A minibinder against a bacterial Pleckstrin homology domain-containing protein

The surface that this 77-residue minibinder covered on its target, a bacterial Pleckstrin homology domain-containing protein, centered on a beta strand with backbone groups free for pairing. Around it lay a loop, a helix and a neighboring strand, which offered both hydrophobic and charged side chains.

Target sequence: MTELSPLQWTFISECQIPDDVRDILVSGEEPIAAYKTIRDTAIFTSKRLIVKDAQGLTGKKVETYSLPYKSINMWSTENAGTFDFNSEVELWTRAGHIKIQLKRGIDIRRFDRVIASVLL

Starting binder sequence: GVEVTARARVVEDPGYRIFQAIVPRSDNRYVSVGFTESLDPDVDPARRARLRRALLALARRKSPEALELARAYVRAN

Computed backbone of the complex, before any changes:
Amino acid sequence: MTELSPLQWTFISECQIPDDVRDILVSGEEPIAAYKTIRDTAIFTSKRLIVKDAQGLTGKKVETYSLPYKSINMWSTENAGTFDFNSEVELWTRAGHIKIQLKRGIDIRRFDRVIASVLL
Amino acid sequence: GVEVTARARVVEDPGYRIFQAIVPRSDNRYVSVGFTESLDPDVDPARRARLRRALLALARRKSPEALELARAYVRAN
Repeated sequence: MTELSPLQWTFISECQIPDDVRDILVSGEEPIAAYKTIRDTAIFTSKRLIVKDAQGLTGKKVETYSLPYKSINMWSTENAGTFDFNSEVELWTRAGHIKIQLKRGIDIRRFDRVIASVLL
Repeated sequence: GVEVTARARVVEDPGYRIFQAIVPRSDNRYVSVGFTESLDPDVDPARRARLRRALLALARRKSPEALELARAYVRAN
């Protein structure tokens, strides 16, 4: 069985939704929540997860990943027990497998409500 | 109170169906497994079958309760 390496993101903390995010949203799309990542910011909207990656080739441009929720075939959320303070979200999408690590500073119940509101 | 009962939800939108199992565990732990499938009649049936097997395999890795809920979903739909 051949598996591609999953794309991995780490969400550090919830943050304020950037004011300029509306410049890239489409009609009827609403921002829901934002999270600070290792490299920049992730934004859940009513239609997709947008992840900005400042590692772009030039260092001056932010690469923007757009993951429509409709492209997600499967996902799992696991709140780790007392021996593991990080939680993990896995997404299996048409574009591949994505792993999201949630650092200890994230309110897991709030995050699970965000995930539920966008996927259901 | 802590949720002790595993449950599933099914949501249908135009063109797709979403399944989610939520399985509470002790100590505020829980697991969820979600699955979206297209209702488009042009979708390859073999791909649909492979994705359903992947759902069952994922649910099996997560908990016996998630597996039972996923099996019930597949049987019903």

All structures and outcomes here were predicted by a model rather than measured, and real binding may differ.

In the starting design, the binder's third strand paired with the target, its Tyr30, Ser32, Gly34 and Thr36 forming backbone hydrogen bonds with target Asn79, Thr77, Trp75 and Asn73, respectively. Each step made a change to the best design so far, called the template.

The first step, D13R in the binder's first strand, outperformed the starting design in silico. Asp13 had made no steady contact with the target, whereas the arginine hydrogen-bonded to the backbone of target Leu120. Binder Asn28 also gained a backbone hydrogen bond to target Arg109. Leu120 ended the target chain, and a long, positively charged donor probably suited its exposed oxygens better than a short acid did. The variant became the template.

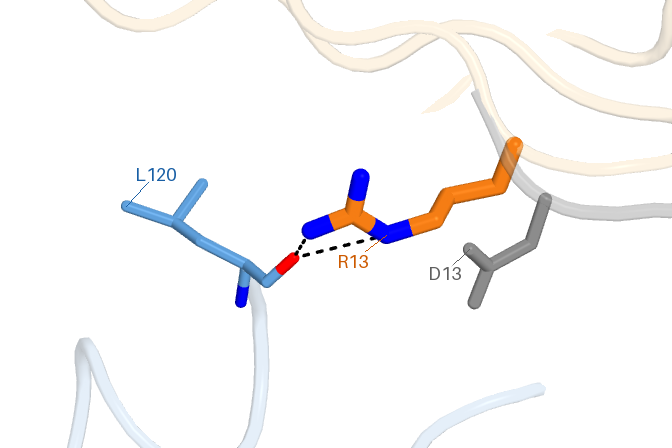
D13R beside target Leu120, with the old side chain in gray, the new one in orange and the target residue in blue. Dashes in these pictures mark polar contacts in a single prediction; only those that persist from model to model count as bonds in the text.

R61I, in the binder's first helix, underperformed the template by a wide margin in silico. Arg61 had only grazed target Trp92, and with isoleucine the binder could not be placed reliably on the target. So slight a contact did not explain so large a loss. One possibility was that a beta-branched, hydrophobic side chain disturbed the helix or its surroundings. The template kept Arg61.

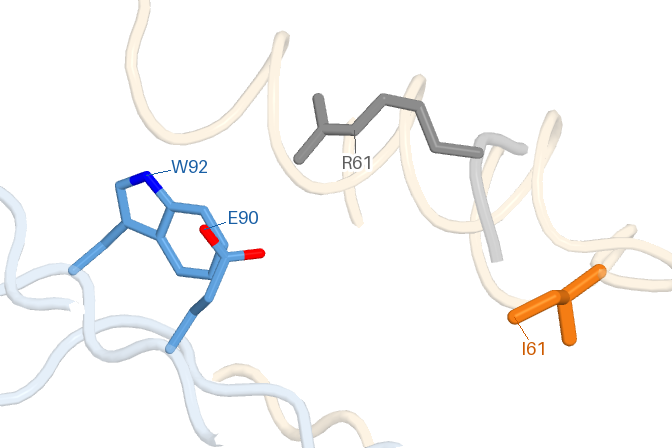
R61I, laid onto the template's pose, with target Glu90 and Trp92.

With R29T, in the third strand, predicted performance stayed about level. The template's arginine lay lightly against target Asn79, Ala80 and Gly81, and the shorter threonine packed against the first two. A closer fit to this loop brought no evident advantage, and the change was not kept.

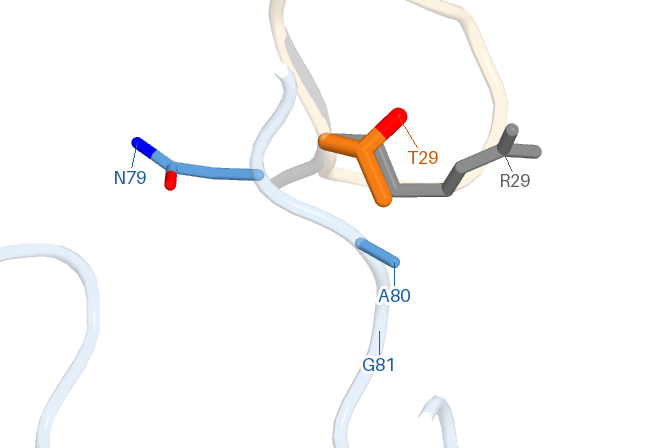
R29T with target Asn79, Ala80 and Gly81.

Its neighbor N28K also matched the template in silico. The backbone hydrogen bond from this position moved from target Arg109 to target Asn79, while binder Tyr30 and Val31 lost their packing against target Asp112 and Glu78, respectively. This end of the strand appeared to tolerate some rearrangement, and Asn28 stayed.

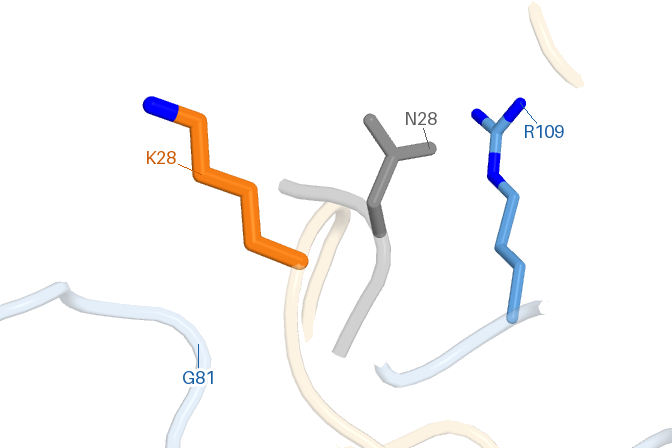
N28K with target Gly81 and Arg109.

R9L, in the first strand, made little computed difference. Arginine and leucine alike only brushed target Leu120, so the more hydrophobic side chain found no firmer seat there. Binder Ser32 lost a hydrogen bond to target Thr77, and the change was set aside.

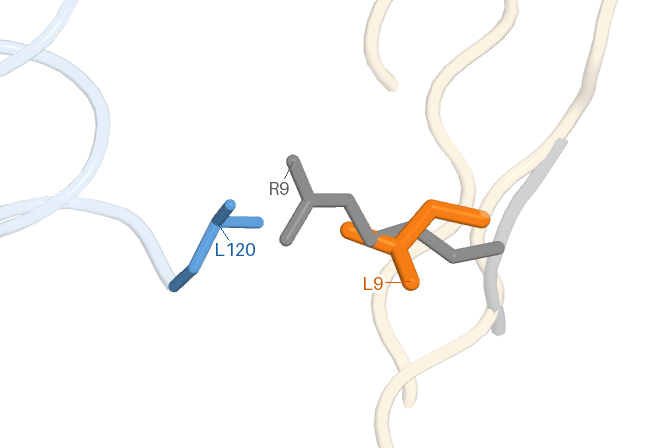
R9L with target Leu120.

P24D, in the second strand, outperformed the template in silico. Proline had made no lasting target contact, but aspartate formed a salt bridge with Arg109 on the target helix. Elsewhere, binder Arg9 and Val11 settled against target Leu120, and binder Gln20 against target Trp75. In exchange, the binder lost the Asn28 backbone bond to target Arg109, the packing of Tyr30 against target Asn79 and a Ser32 hydrogen bond to target Thr77. The new charge pair was a likely source of the gain, although removing a proline, whose ring restricts the backbone, may also have eased the strand into place. The template now carried D13R/P24D.

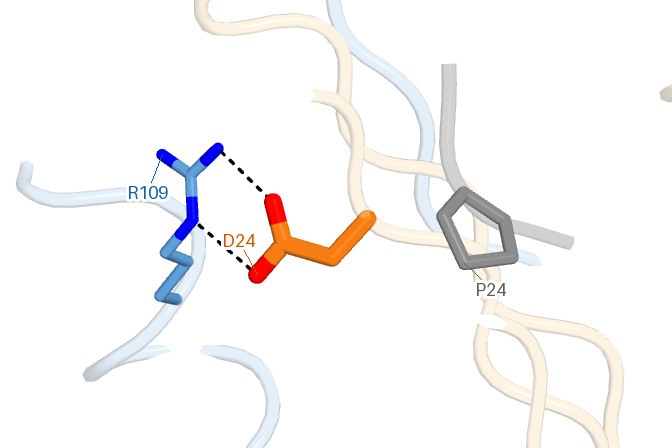
P24D with target Arg109.

A54R, in the first helix, performed on a par with this template in silico. Alanine had made only marginal contact with target Met74, and the much longer arginine did no more. Its charge found no partner on the target, and Ala54 was retained.

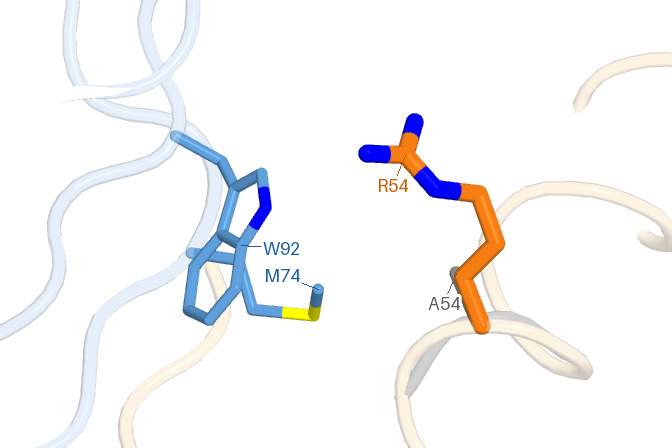
A54R with target Met74 and Trp92.

Y30H, in the third strand, left the predicted standing about the same. Histidine preserved the backbone bonds to target Asn79, the packing against target Ile108 and Arg109, and the hydrogen bond to target Asp112, though it no longer packed against that aspartate. Binder Asn28 and Ser32 regained their bonds to target Arg109 and Thr77, while binder Thr36 lost packing against target Asn73. A smaller polar ring seemed able to do most of the work of tyrosine, which remained in the template.

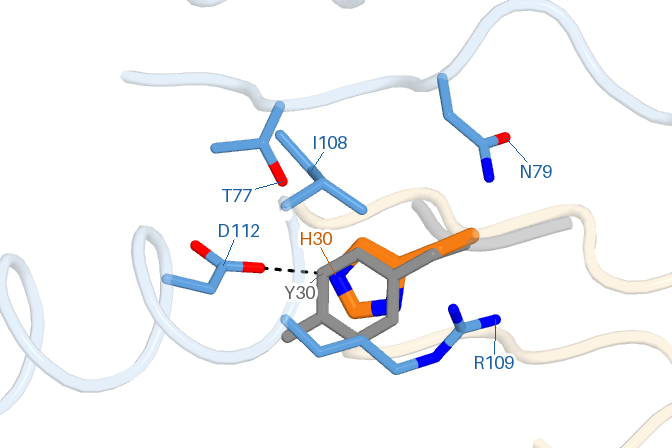
Y30H with target Thr77, Asn79, Ile108, Arg109 and Asp112.

Further along that strand, F35L neither outperformed nor underperformed in silico. Leucine rested on target Met74 as phenylalanine had, although binder Val31 and Thr36 lost their packing against target Glu78 and Asn73. The flexible methionine apparently did not require an aromatic partner. The change was not carried forward.

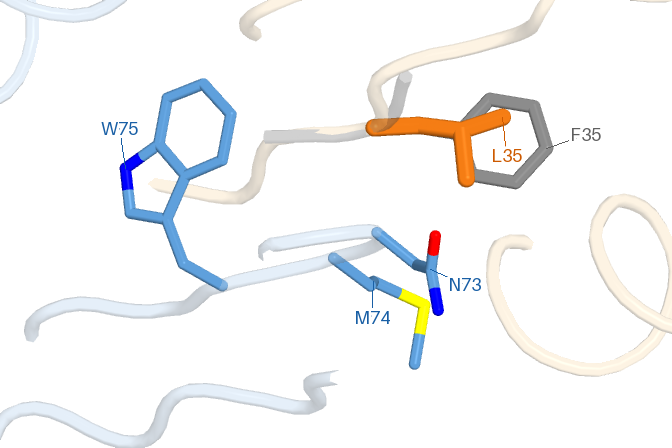
F35L with target Asn73, Met74 and Trp75.

The next step, T36R, was likewise neutral in the predictions. Arginine kept threonine's backbone pairing and packing with target Asn73 and also reached target Lys70, while binder Val31 lost its packing against target Glu78. The added contact brought two positive side chains together, which may have limited its value. Thr36 stayed.

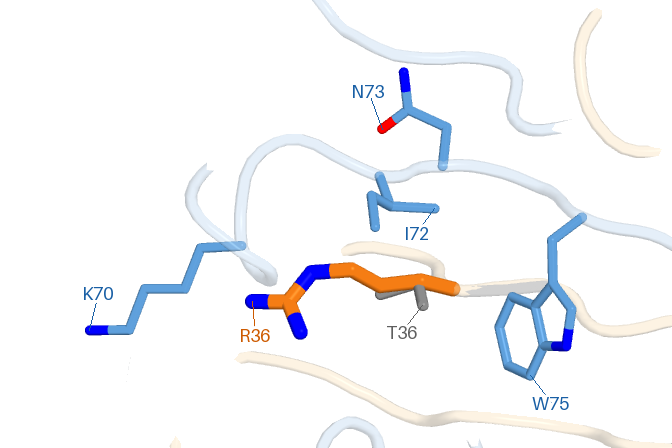
T36R with target Lys70, Ile72, Asn73 and Trp75.

R61H, in the first helix, came out about even with the template in silico and was not adopted. Histidine gave up arginine's faint contact with target Trp92 and made no steady one of its own. Arginine itself was therefore dispensable, which suggested that the earlier loss with R61I arose from introducing isoleucine.

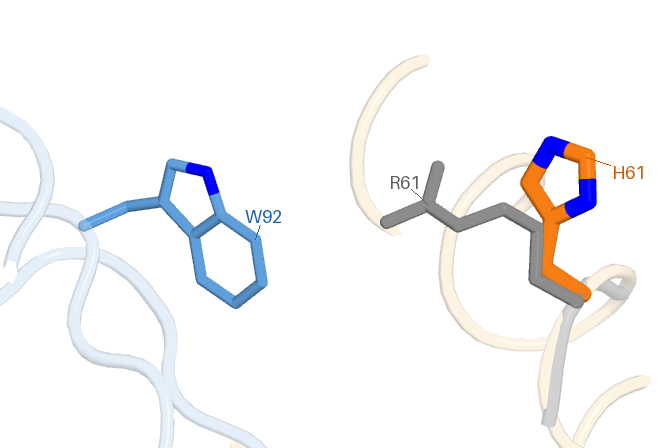
R61H with target Trp92.

D24E, in the second strand, held level in silico. Glutamate maintained the salt bridge with target Arg109, while binder Thr36 lost its packing against target Asn73. The equivalence of the two acids fitted the idea that charge mattered more than exact reach, though both also lacked proline's constraint. The template kept Asp24.

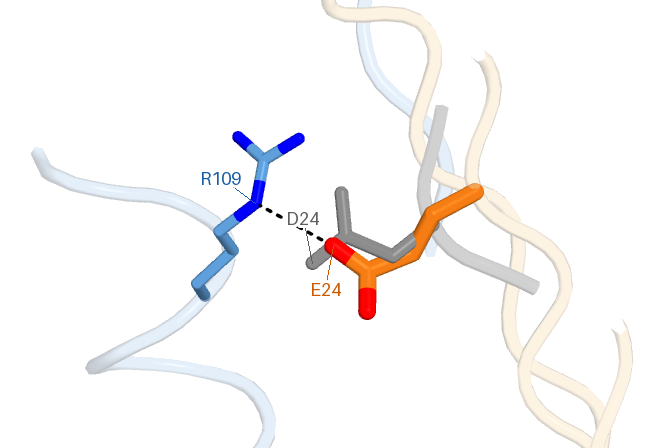
D24E with target Arg109.

R47L, in the first helix, had no appreciable predicted effect. The template's arginine only skimmed target Asn73, and leucine made no steady target contact. In the starting design Arg47 had lain near the like charge of target Arg94, but removing its charge at this step brought no benefit, and the change was dropped.

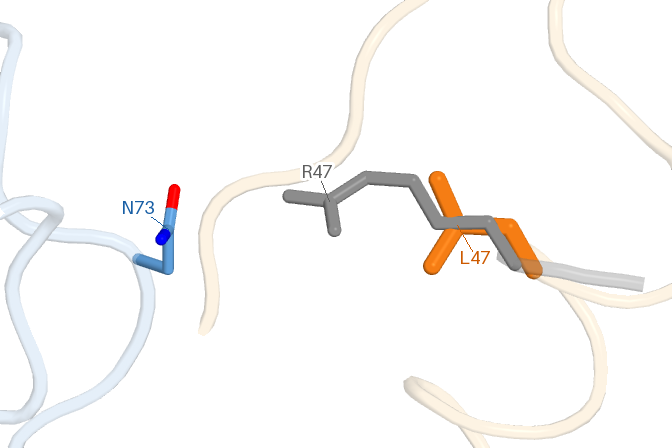
R47L with target Asn73.

The second-strand change I22H roughly equaled the template in silico. Histidine could in principle have donated a hydrogen bond to target Asp112, but like isoleucine it scarcely reached that residue. Binder Ser32 regained its bond to target Thr77, and binder Arg9 lost its packing against target Leu120. Ile22 remained.

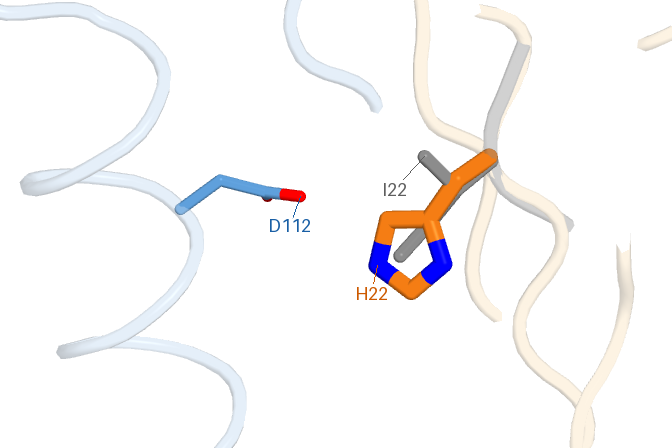
I22H with target Asp112.

K62H, in the first helix, gave much the same computed result as the template. Lysine had formed salt bridges with target Glu78 and Glu90, whereas histidine packed against and hydrogen-bonded to target Ser76 and Glu78. Binder Arg61 meanwhile took up a salt bridge with target Glu90. Both acids thus still had partners, which plausibly explained the even trade. Lys62 was kept.

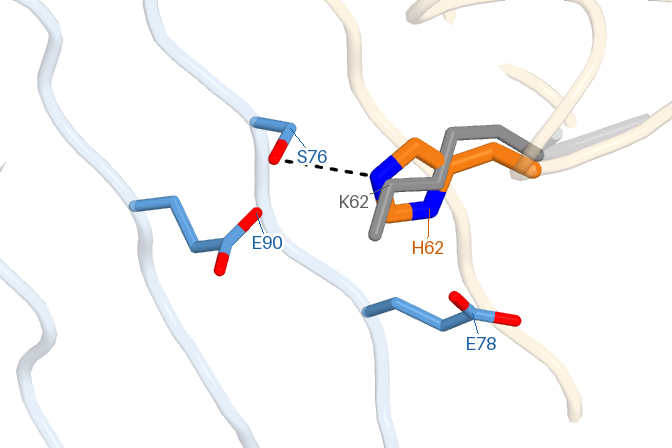
K62H with target Ser76, Glu78 and Glu90.

In the same helix, L55V produced no clear shift in silico. Valine packed against target Met74, which leucine had hardly contacted, but binder Arg9, Val31 and Thr36 lost packing against target Leu120, Glu78 and Asn73, respectively. The local gain and the scattered losses may have canceled, and the template was unchanged.

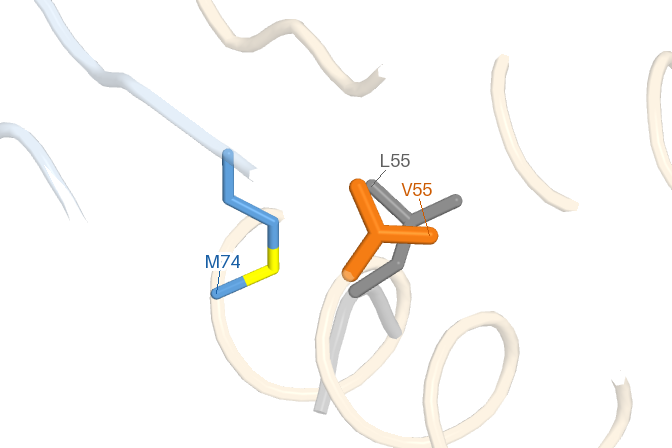
L55V with target Met74.

F35I, in the third strand, performed comparably to the template in silico. Isoleucine covered target Met74, as phenylalanine and leucine had, again suggesting that several hydrophobic shapes could serve. Binder Lys62 gained packing against target Glu78, binder Arg47 approached the like charge of target Arg94, and binder Thr36 lost packing against target Asn73. Phe35 stayed.

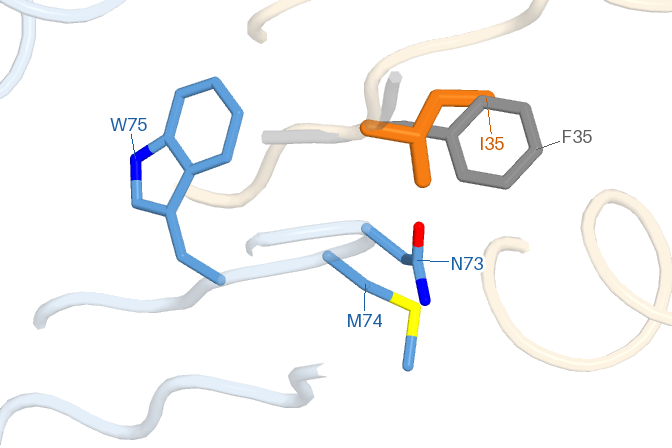
F35I with target Asn73, Met74 and Trp75.

D27N, in a binder loop, left predicted performance essentially unchanged. Aspartate had lightly touched target Gly81 and Thr82, and its neutral counterpart made no steady contact. Neither the charge nor those peripheral contacts seemed to contribute much, and the change was not kept.

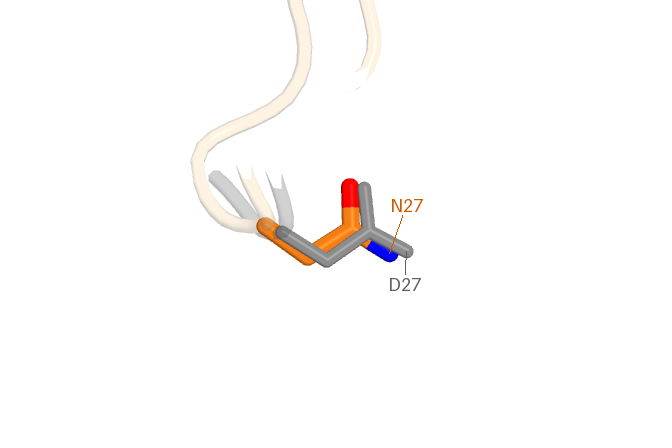
D27N, with no target residue close enough to be drawn.

The best design overall carried D13R/P24D. It far outperformed the starting design in silico, and its interface was predicted with confidence.

Final binder sequence: GVEVTARARVVERPGYRIFQAIVDRSDNRYVSVGFTESLDPDVDPARRARLRRALLALARRKSPEALELARAYVRAN

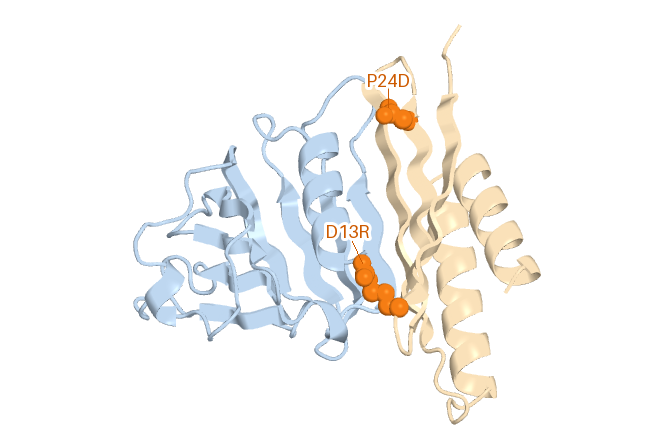
The whole final complex, with the target in pale blue, the binder in pale orange and the side chains that differ from the start as orange spheres.

The predictions favored a binder that paired a strand with the target from Asn73 to Asn79, through the backbone of binder positions 30, 32, 34 and 36. Hydrophobic side chains flanked this pairing. On one side, binder Phe35 and Leu58 covered target Met74, with Leu58 also reaching target Ser76 and Trp92. On the other, binder Ile18 lay against target Trp75 and Leu120, and binder Val11 against the latter. Position 35 accepted phenylalanine, leucine or isoleucine, and position 30 accepted either tyrosine or histidine as a ring that packed against the target helix and hydrogen-bonded to its Asp112.

Around this core, the predictions favored complementary polar groups: arginine at binder position 13 for the backbone of target Leu120, an acid of either length at position 24 for target Arg109, and lysine or histidine at position 62 facing target Glu78. They disfavored aspartate at binder position 13, proline at 24 and, most strongly, isoleucine at 61. The other changes at positions that only grazed the target offered no predicted advantage.